A proline, set in a loop beside a sheet of β-strands, was the landmark of this site, with hydrophobic side chains of the binder gathered around its ring. The target was a Lysinibacillus ATPase of the T2SS/T4P/T4SS family, possibly a single domain of it, and the binder was an 89-residue minibinder. Every structure and outcome described here is a computed prediction, with no measurement of affinity behind it.

Target sequence: MQNFESVVERKCEQLLLKAYHFGASDLLLVPESGRYRIYFRKYDKLLQAGELPNNLAERMISFYKFSAALDISERRKPQSGSFQKAMEQDQYAFRVSTLPSVFLKESLIIL

Starting binder: SRIDELKRLVRERLDEVEAAKTKKERADVIMVLFSDMERHVPTLGDVKRIRKYYDEALAEYPNNPKKRELARSGKNYATLLIIKLKAQQ

Predicted complex (target, then binder):
Amino acid sequence: MQNFESVVERKCEQLLLKAYHFGASDLLLVPESGRYRIYFRKYDKLLQAGELPNNLAERMISFYKFSAALDISERRKPQSGSFQKAMEQDQYAFRVSTLPSVFLKESLIIL
Amino acid sequence: SRIDELKRLVRERLDEVEAAKTKKERADVIMVLFSDMERHVPTLGDVKRIRKYYDEALAEYPNNPKKRELARSGKNYATLLIIKLKAQQ
């Protein structure tokens, strides 16, 4: 039986995989005017890679924060942590950074 | 110049973060860094130049976790400012 947390977890993993196959050095979730935008950084350029409704994005950010052992309830101070994930045949360490929003909501950057 | 003043302020924050004794104190120094950037970076070109300066700081301090945390945070915030400035056009 699948629940909403299982769906959010799968979406988080799918997004990481998409960024990985794109060859992105960074994945960004940035709040912009009523939604979140997804950016991939590659060769020091930002490319818009999609959008998420706020409620889904906030749950995904919470999942990434949880995975990196960050304080989920702390949304106004910067935090940084990491988690490991198997990507294809290798283990990768992903650094999660959260930042107070220049857009009034928390931004998340994964390297 | 504006970029030279920002670089000077980055050096001040790097010294302050090294002196900070707790995670909360380091986060407070990082918040001051963000405020400095908001007040002193009026152009997209300046934001891009200061972001590169954070890369230089990361290279300068390969073994200093506190200074590296500050430099990464500044680089990330500069990226968010670039997005904001582009959205204002």

That proline was Pro78. The binder's helix 2 met it with Ile30, Met31 and Phe34, while binder Asp28 formed a salt bridge with target Lys77. From helix 3, Arg51 paired with target Asp44. Helix 4 lay across the target's strands, running from Arg95 past Leu99 toward Arg41, Tyr39 and Leu46. Each candidate was made from, and compared with, the best design up to that point, called the parent sequence.

The first candidate carried Asn76Phe in helix 4, where the asparagine had hydrogen-bonded to target Ser97 and rested against Leu99 and Ile109. It ranked about level with the parent sequence and was not kept. The ring spread over target Ser97, Thr98, Leu99, Ser107, Leu108 and Ile109, but the hydrogen bond was gone and binder Phe34 left Pro78. The gains and losses may have cancelled.

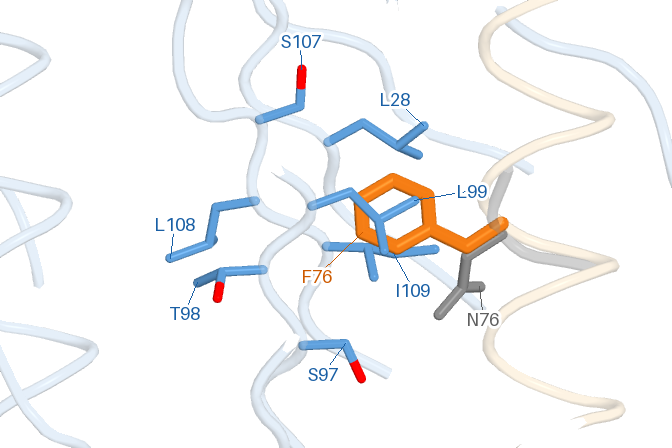
Asn76Phe, with the old side chain in gray, the new one in orange, and target residues including Ser97, Leu99 and Ile109 in blue. Dashes in these pictures mark polar contacts in a single prediction; the text counts only contacts that most of the models share.

Ser73His, a turn earlier in the same helix, replaced a serine that only grazed target Leu99. This candidate outperformed the parent sequence in silico and took its place. The histidine reached target Pro78 and Gln79 as well as Leu99, probably filling a space between loop and sheet that serine was too small to occupy.

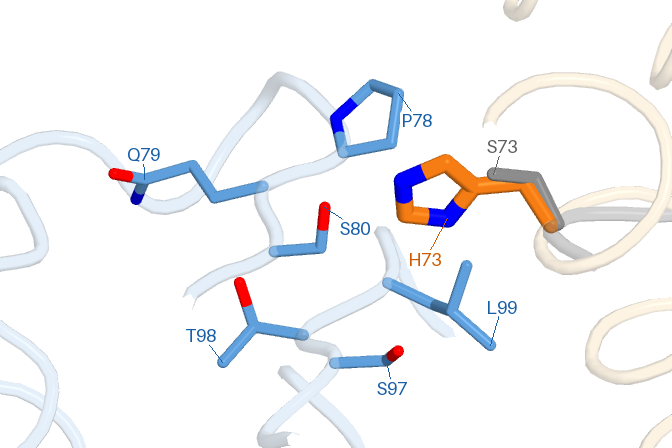
Ser73His among target Pro78, Gln79, Ser97 and Leu99.

Arg72Phe removed a helix 4 arginine that lay against target Arg95, despite their shared positive charge. The candidate ranked far lower and was dropped. Phenylalanine contacted target Ser80, Arg95, Ser97 and Leu111, but helix 2 lost its contacts with Lys77, including the salt bridge from binder Asp28. Local packing seems to have come at the expense of the hold on the loop.

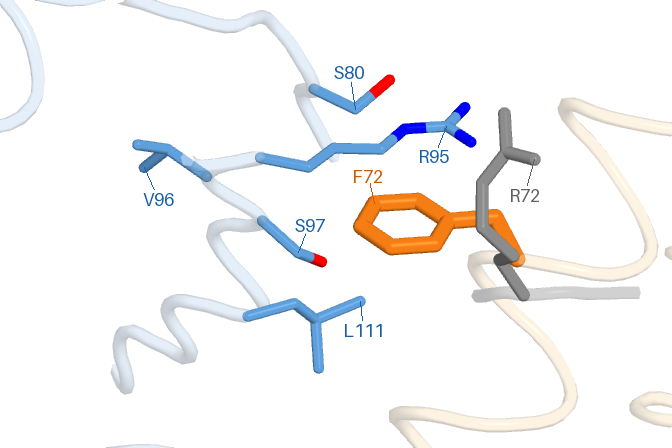
Arg72Phe beside target Ser80, Arg95, Ser97 and Leu111.

In helix 2, Lys24Glu reversed the charge of a lysine that sat close to target Lys77. It underperformed by a wide margin in silico, so the lysine stayed. Glutamate did form a salt bridge with Lys77, but binder Ala27, His73 and Ile83 lost their contacts with target Lys77, Gln79 and Val30, respectively. The new pair may have shifted how the binder sat.

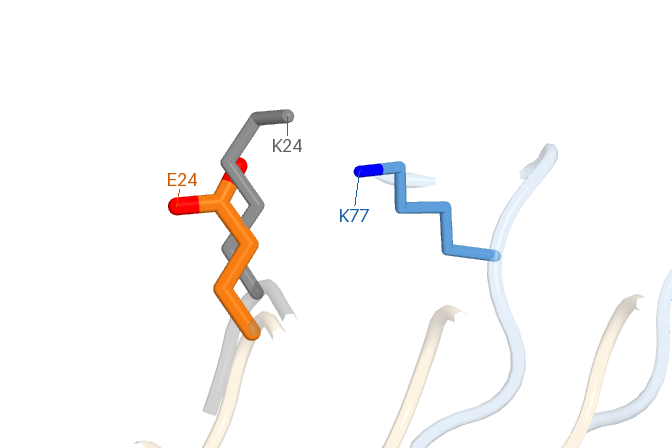
Lys24Glu next to target Lys77.

Ile83Gln put a polar amide late in helix 4, where isoleucine had nestled among target Val30, Tyr39, Leu46 and Phe103. The ranking fell steeply, and the substitution was discarded. No reliable placement of the binder emerged, so there were no new contacts to interpret. A plausible cause is the cost of burying an amide in a largely hydrophobic patch.

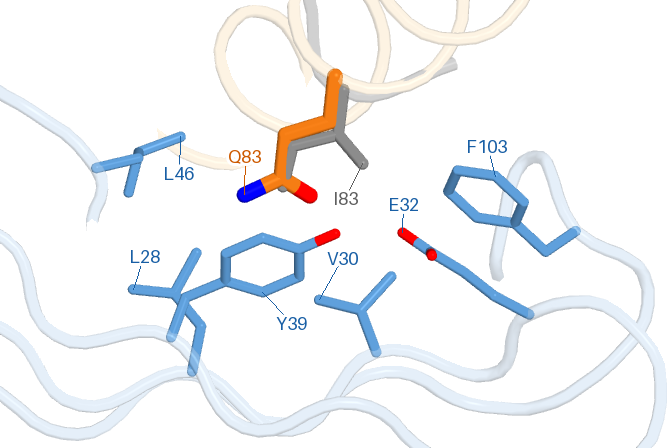
Ile83Gln laid onto the parent sequence's pose, near target Val30, Tyr39, Leu46 and Phe103.

Thr79Phe exchanged a helix 4 threonine, hydrogen-bonded to target Arg41, for an aromatic ring. This candidate ranked far below the parent sequence and was set aside. The ring met target Leu28, Tyr39 and Leu46, but the hydrogen bond disappeared and the binder adopted a different pose. The original arrangement probably had no room for so large a group.

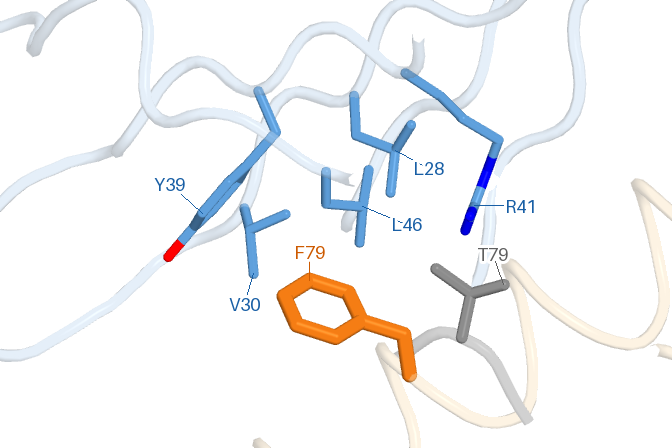
Thr79Phe with target Leu28, Tyr39, Arg41 and Leu46.

Glu69Phe altered a glutamate early in helix 4 that made only glancing contact with target Ser80. In silico it underperformed heavily, and glutamate was retained. The complex could not be modelled with confidence, and the faint original contact does not explain so large an effect.

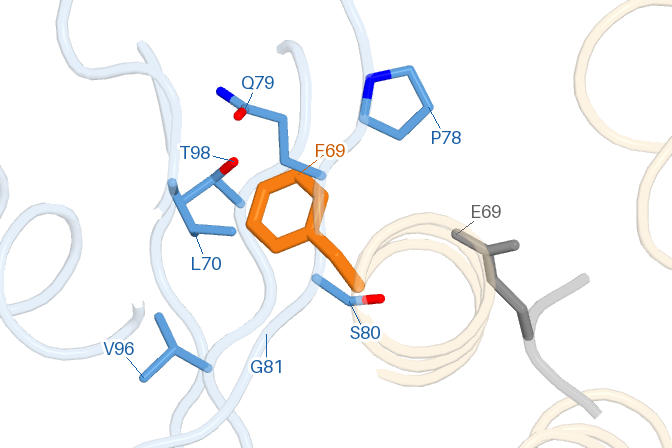
Glu69Phe superimposed on the parent sequence's pose, near target Pro78, Gln79 and Ser80.

Ile82Glu introduced an acid at a helix 4 position that had no consistent contact with the target. The candidate ranked higher and became the parent sequence. Glutamate formed a salt bridge with target Arg41 and lay against Leu46, while binder Thr79 gained contact with Leu28. Some packing against target Val102 and Phe103 was lost, but the new charge pair apparently outweighed it.

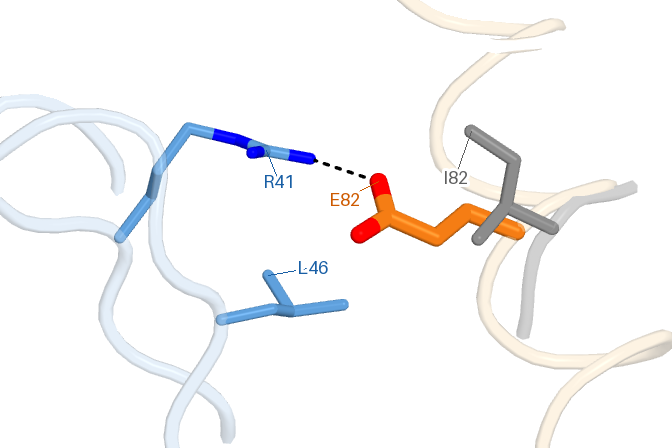
Ile82Glu beside target Arg41 and Leu46.

One turn farther along, Lys86Leu replaced a lysine that brushed target Leu46. It outperformed the parent sequence in silico and was carried forward. Leucine also made only marginal contact with Leu46, and binder Phe34 and Ile83 lost touch with target Pro100 and Val30, respectively. The contacts do not account for the improvement.

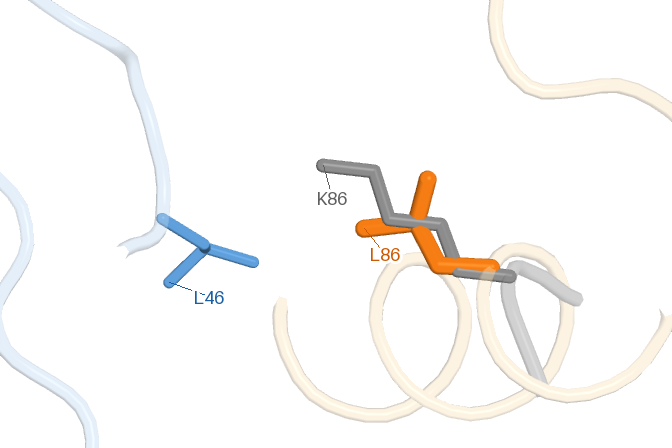
Lys86Leu near target Leu46.

Ile30Tyr/Arg72Trp/Leu86Ala changed helices 2 and 4 together. In the parent sequence, Ile30 rested on target Pro78, Arg72 lay along Arg95, and Leu86 skimmed Leu46. The combination ranked lower and was not adopted. Tyrosine stayed on Pro78, tryptophan touched target Arg95 and Leu111, and alanine had no stable partner. Binder Glu69 gained a hydrogen bond to target Ser80, while binder Tyr77 left Leu99. No single substitution can be blamed, although an aromatic residue at position 72 had again accompanied a decline.

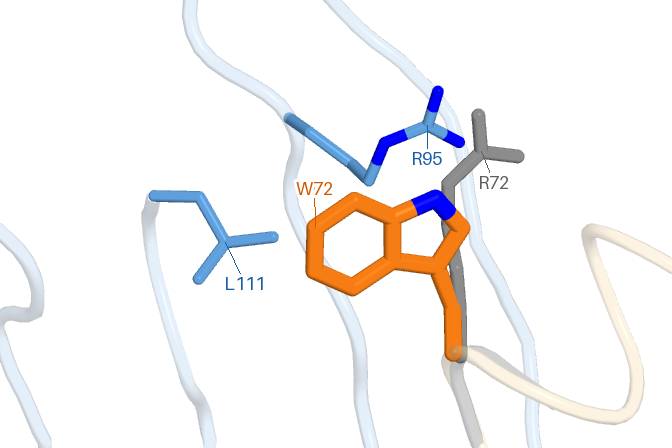
Arg72Trp with target Arg95 and Leu111.

His40Arg/Ala71Ile/Asn76Phe combined substitutions at a binder loop position and a helix 4 position, neither in regular contact with the target, with another replacement of the asparagine that touched target Ser97, Leu99 and Ile109. The candidate ranked above the parent sequence, and all three substitutions were kept. Arg40 and Ile71 remained off the interface. Phe76 covered the same strand residues as before plus target Leu28, and binder His73 gained contact with Ser97 and a hydrogen bond to the backbone of Gln79. Since Asn76Phe alone had been neutral in the starting design, the benefit could reflect its new neighbour His73, the accompanying substitutions, or both.

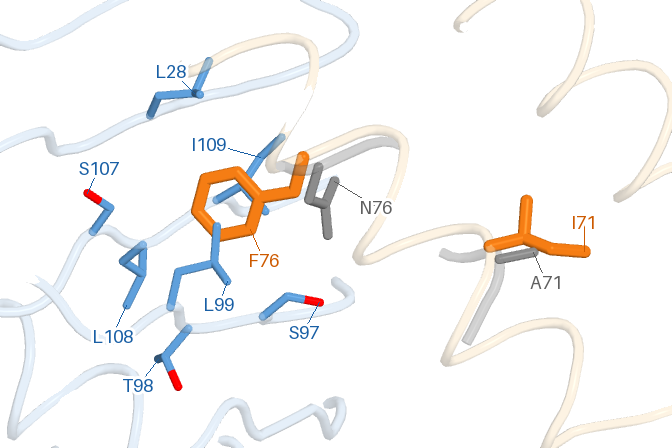
Asn76Phe and Ala71Ile, with target Leu28, Ser97, Leu99 and Ile109.

Ala27Lys/Arg51Glu/Ile83Leu involved helices 2, 3 and 4. Ala27 had sat against target Lys77 and Pro78, Arg51 had paired with Asp44 while leaning on Arg41, and Ile83 had touched Tyr39 and Leu46. A far lower ranking ruled the set out. Lysine added a hydrogen bond to the Pro78 backbone, and leucine kept the isoleucine's partners. Glu51, however, faced the like charge of Asp44, which now paired with binder Lys48, and binder Glu82 lost its salt bridge to Arg41. Disruption of this charged cluster is a reasonable suspect, though the substitutions were not separated.

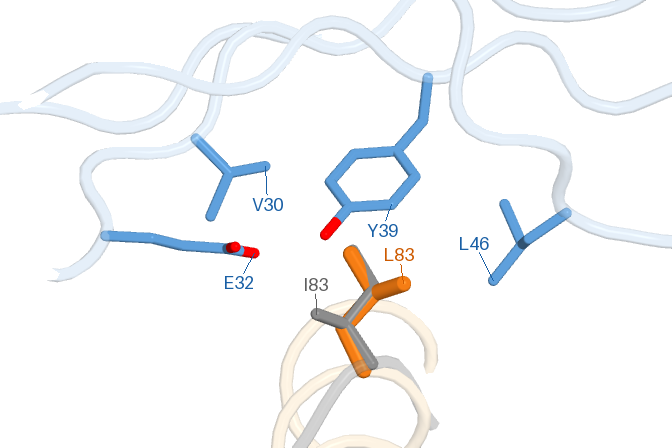
Ile83Leu among target Val30, Glu32, Tyr39 and Leu46.

In Ile30Tyr/Tyr77Glu/Ile-derived position 82's Glu82Gln, the outgoing isoleucine had contacted target Pro78, the tyrosine Leu99, and the glutamate Arg41 and Leu46. This candidate greatly underperformed in silico and went no further. It yielded no dependable model of the complex. Placing a charge by Leu99 and neutralizing the partner of Arg41 could each have contributed, as could the larger residue at Pro78.

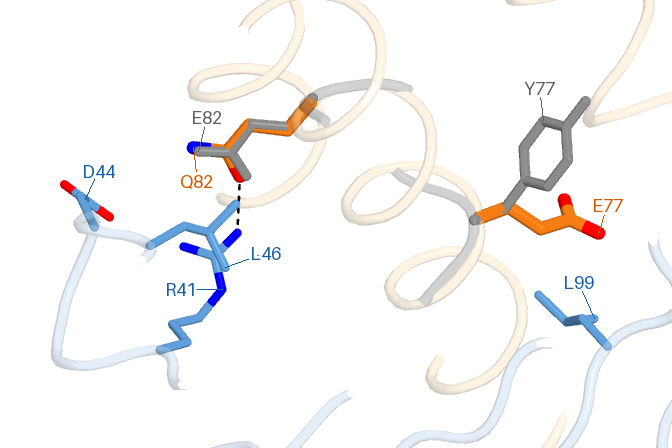
Glu82Gln and Tyr77Glu, with target Arg41, Asp44, Leu46 and Leu99.

Ile83Met swapped the branched side chain lying on target Tyr39 and Leu46 for a longer, more flexible one. It ranked much lower, and isoleucine remained. Methionine kept those partners and also reached target Leu28 and Val30, yet the distant salt bridge from binder Asp28 to Lys77 was lost. Taken with the glutamine and leucine candidates, this suggests that the shape of isoleucine mattered as well as its hydrophobicity.

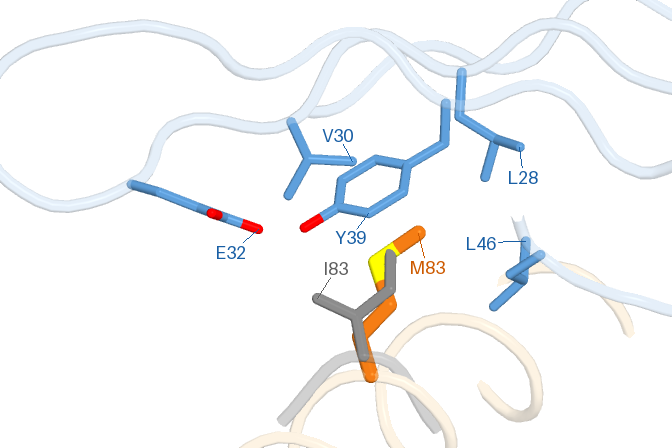
Ile83Met among target Leu28, Val30, Tyr39 and Leu46.

Arg51Lys preserved the positive charge of the helix 3 residue that paired with target Asp44 and lay against Arg41. The candidate underperformed the parent sequence in silico and was rejected. Lysine made neither interaction but remained near the charge of Arg41. Arginine's longer reach and flat guanidinium group probably suited this spot better.

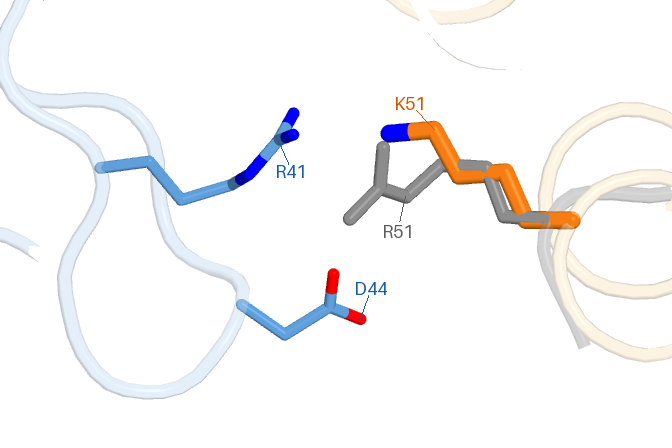
Arg51Lys near target Arg41 and Asp44.

Thr79Glu replaced the threonine that by then touched target Leu28 and Leu46 besides hydrogen-bonding to Arg41. Its ranking was lower, leaving the parent sequence unchanged. Glutamate formed a salt bridge with Arg41 but also approached target Asp26, while binder Asp28 lost its bridge to Lys77 and binder Arg51 its packing against Arg41. Repulsion and extra length may both have counted, and the earlier phenylalanine result also fits a preference for a small residue.

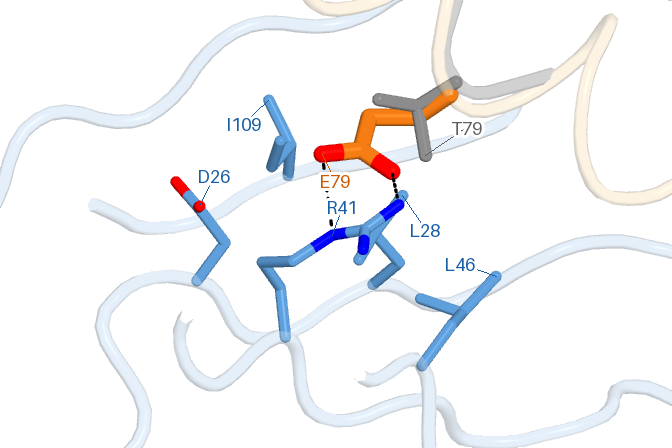
Thr79Glu with target Asp26, Leu28, Arg41 and Leu46.

Phe76Asp put a short acid in place of the ring that spanned the target's strands around Leu28, Leu99 and Ile109. The candidate ranked lower, so phenylalanine was kept. Aspartate paired with target Arg95, hydrogen-bonded to Ser97 and still touched Leu99 and Ile109. It covered less of the sheet, however, and binder His73 lost its Ser97 contact and its bond to the Gln79 backbone. In this background the ring appeared to support His73 as well as supplying its own packing.

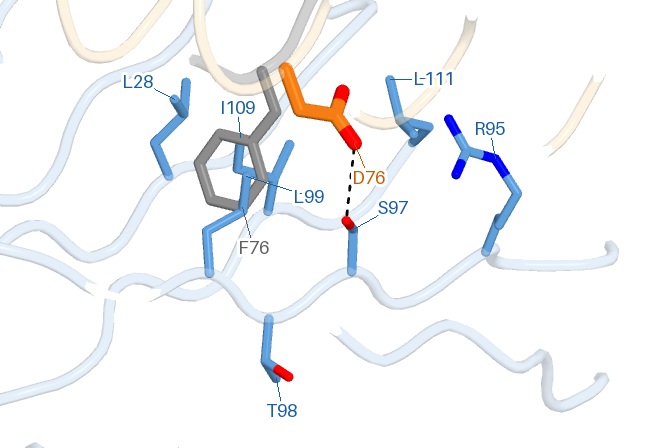
Phe76Asp beside target Arg95, Ser97, Leu99 and Ile109.

Tyr77Asp changed the adjacent helix 4 residue, whose ring rested on target Leu99. It underperformed sharply in silico and was not retained. Aspartate scarcely reached Leu99, binder Ala27 and Phe34 came away from Pro78, and the salt bridge from binder Asp28 to Lys77 disappeared. The tyrosine may have both covered the leucine and helped position helix 2.

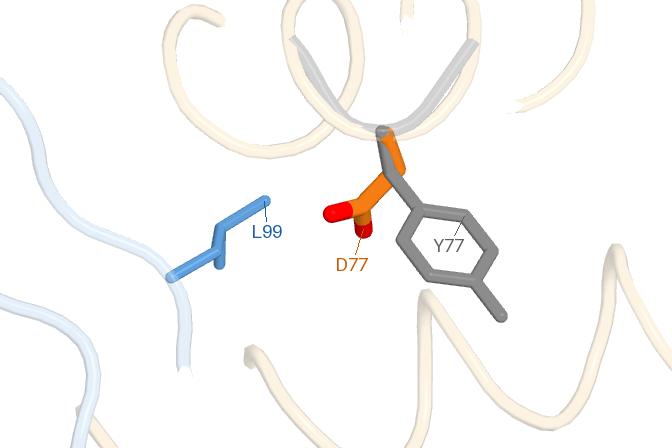
Tyr77Asp next to target Leu99.

The best design overall carried His40Arg/Ala71Ile/Ser73His/Asn76Phe/Ile82Glu/Lys86Leu. It ranked far higher than the starting binder, and its interface was predicted with confidence.

Final binder: SRIDELKRLVRERLDEVEAAKTKKERADVIMVLFSDMERRVPTLGDVKRIRKYYDEALAEYPNNPKKRELIRHGKFYATLLEIKLLAQQ

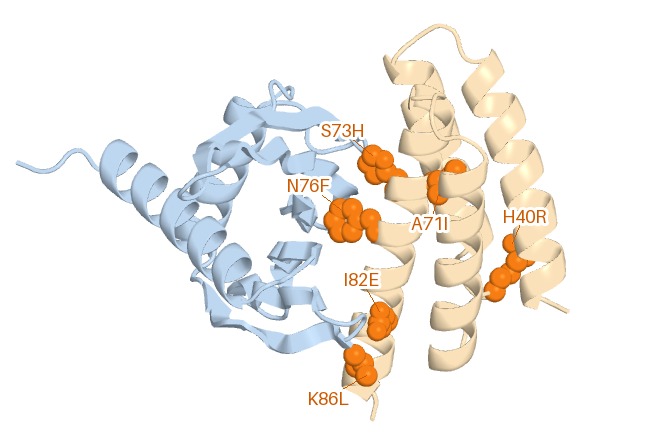
The whole final complex, with the target in pale blue, the binder in pale orange, and side chains that differ from the start as orange spheres.

The predictions favored a binder that covered the target's sheet with helix 4 while holding the proline loop with helix 2. At the centre, they favored histidine at binder position 73 to link loop and sheet, with Phe76 beside it and Tyr77 and Leu80 over target Leu99. Farther along, the preferences were a small hydrogen-bonding threonine at 79, a glutamate at 82 to pair with target Arg41, and isoleucine at 83 against Tyr39 and Leu46. Arginine was preferred at 51, opposite target Asp44, and leucine outranked lysine at 86 for reasons the contacts left unclear. On helix 2, the hydrophobic Ile30, Met31 and Phe34 enclosed target Pro78, and Asp28 paired with Lys77, a salt bridge whose loss repeatedly accompanied lower rankings.

The predictions disfavored aromatic residues at binder positions 69, 72 and 79, acids at 24, 76, 77 and 79, and every replacement tried at 51 and 83. They also tolerated the like charges of Lys24 near target Lys77 and Arg72 near target Arg95 better than the alternatives tried. A new salt bridge or a broader patch of packing was generally not favored when it came with a loss of contact at the target's Lys77–Pro78 loop.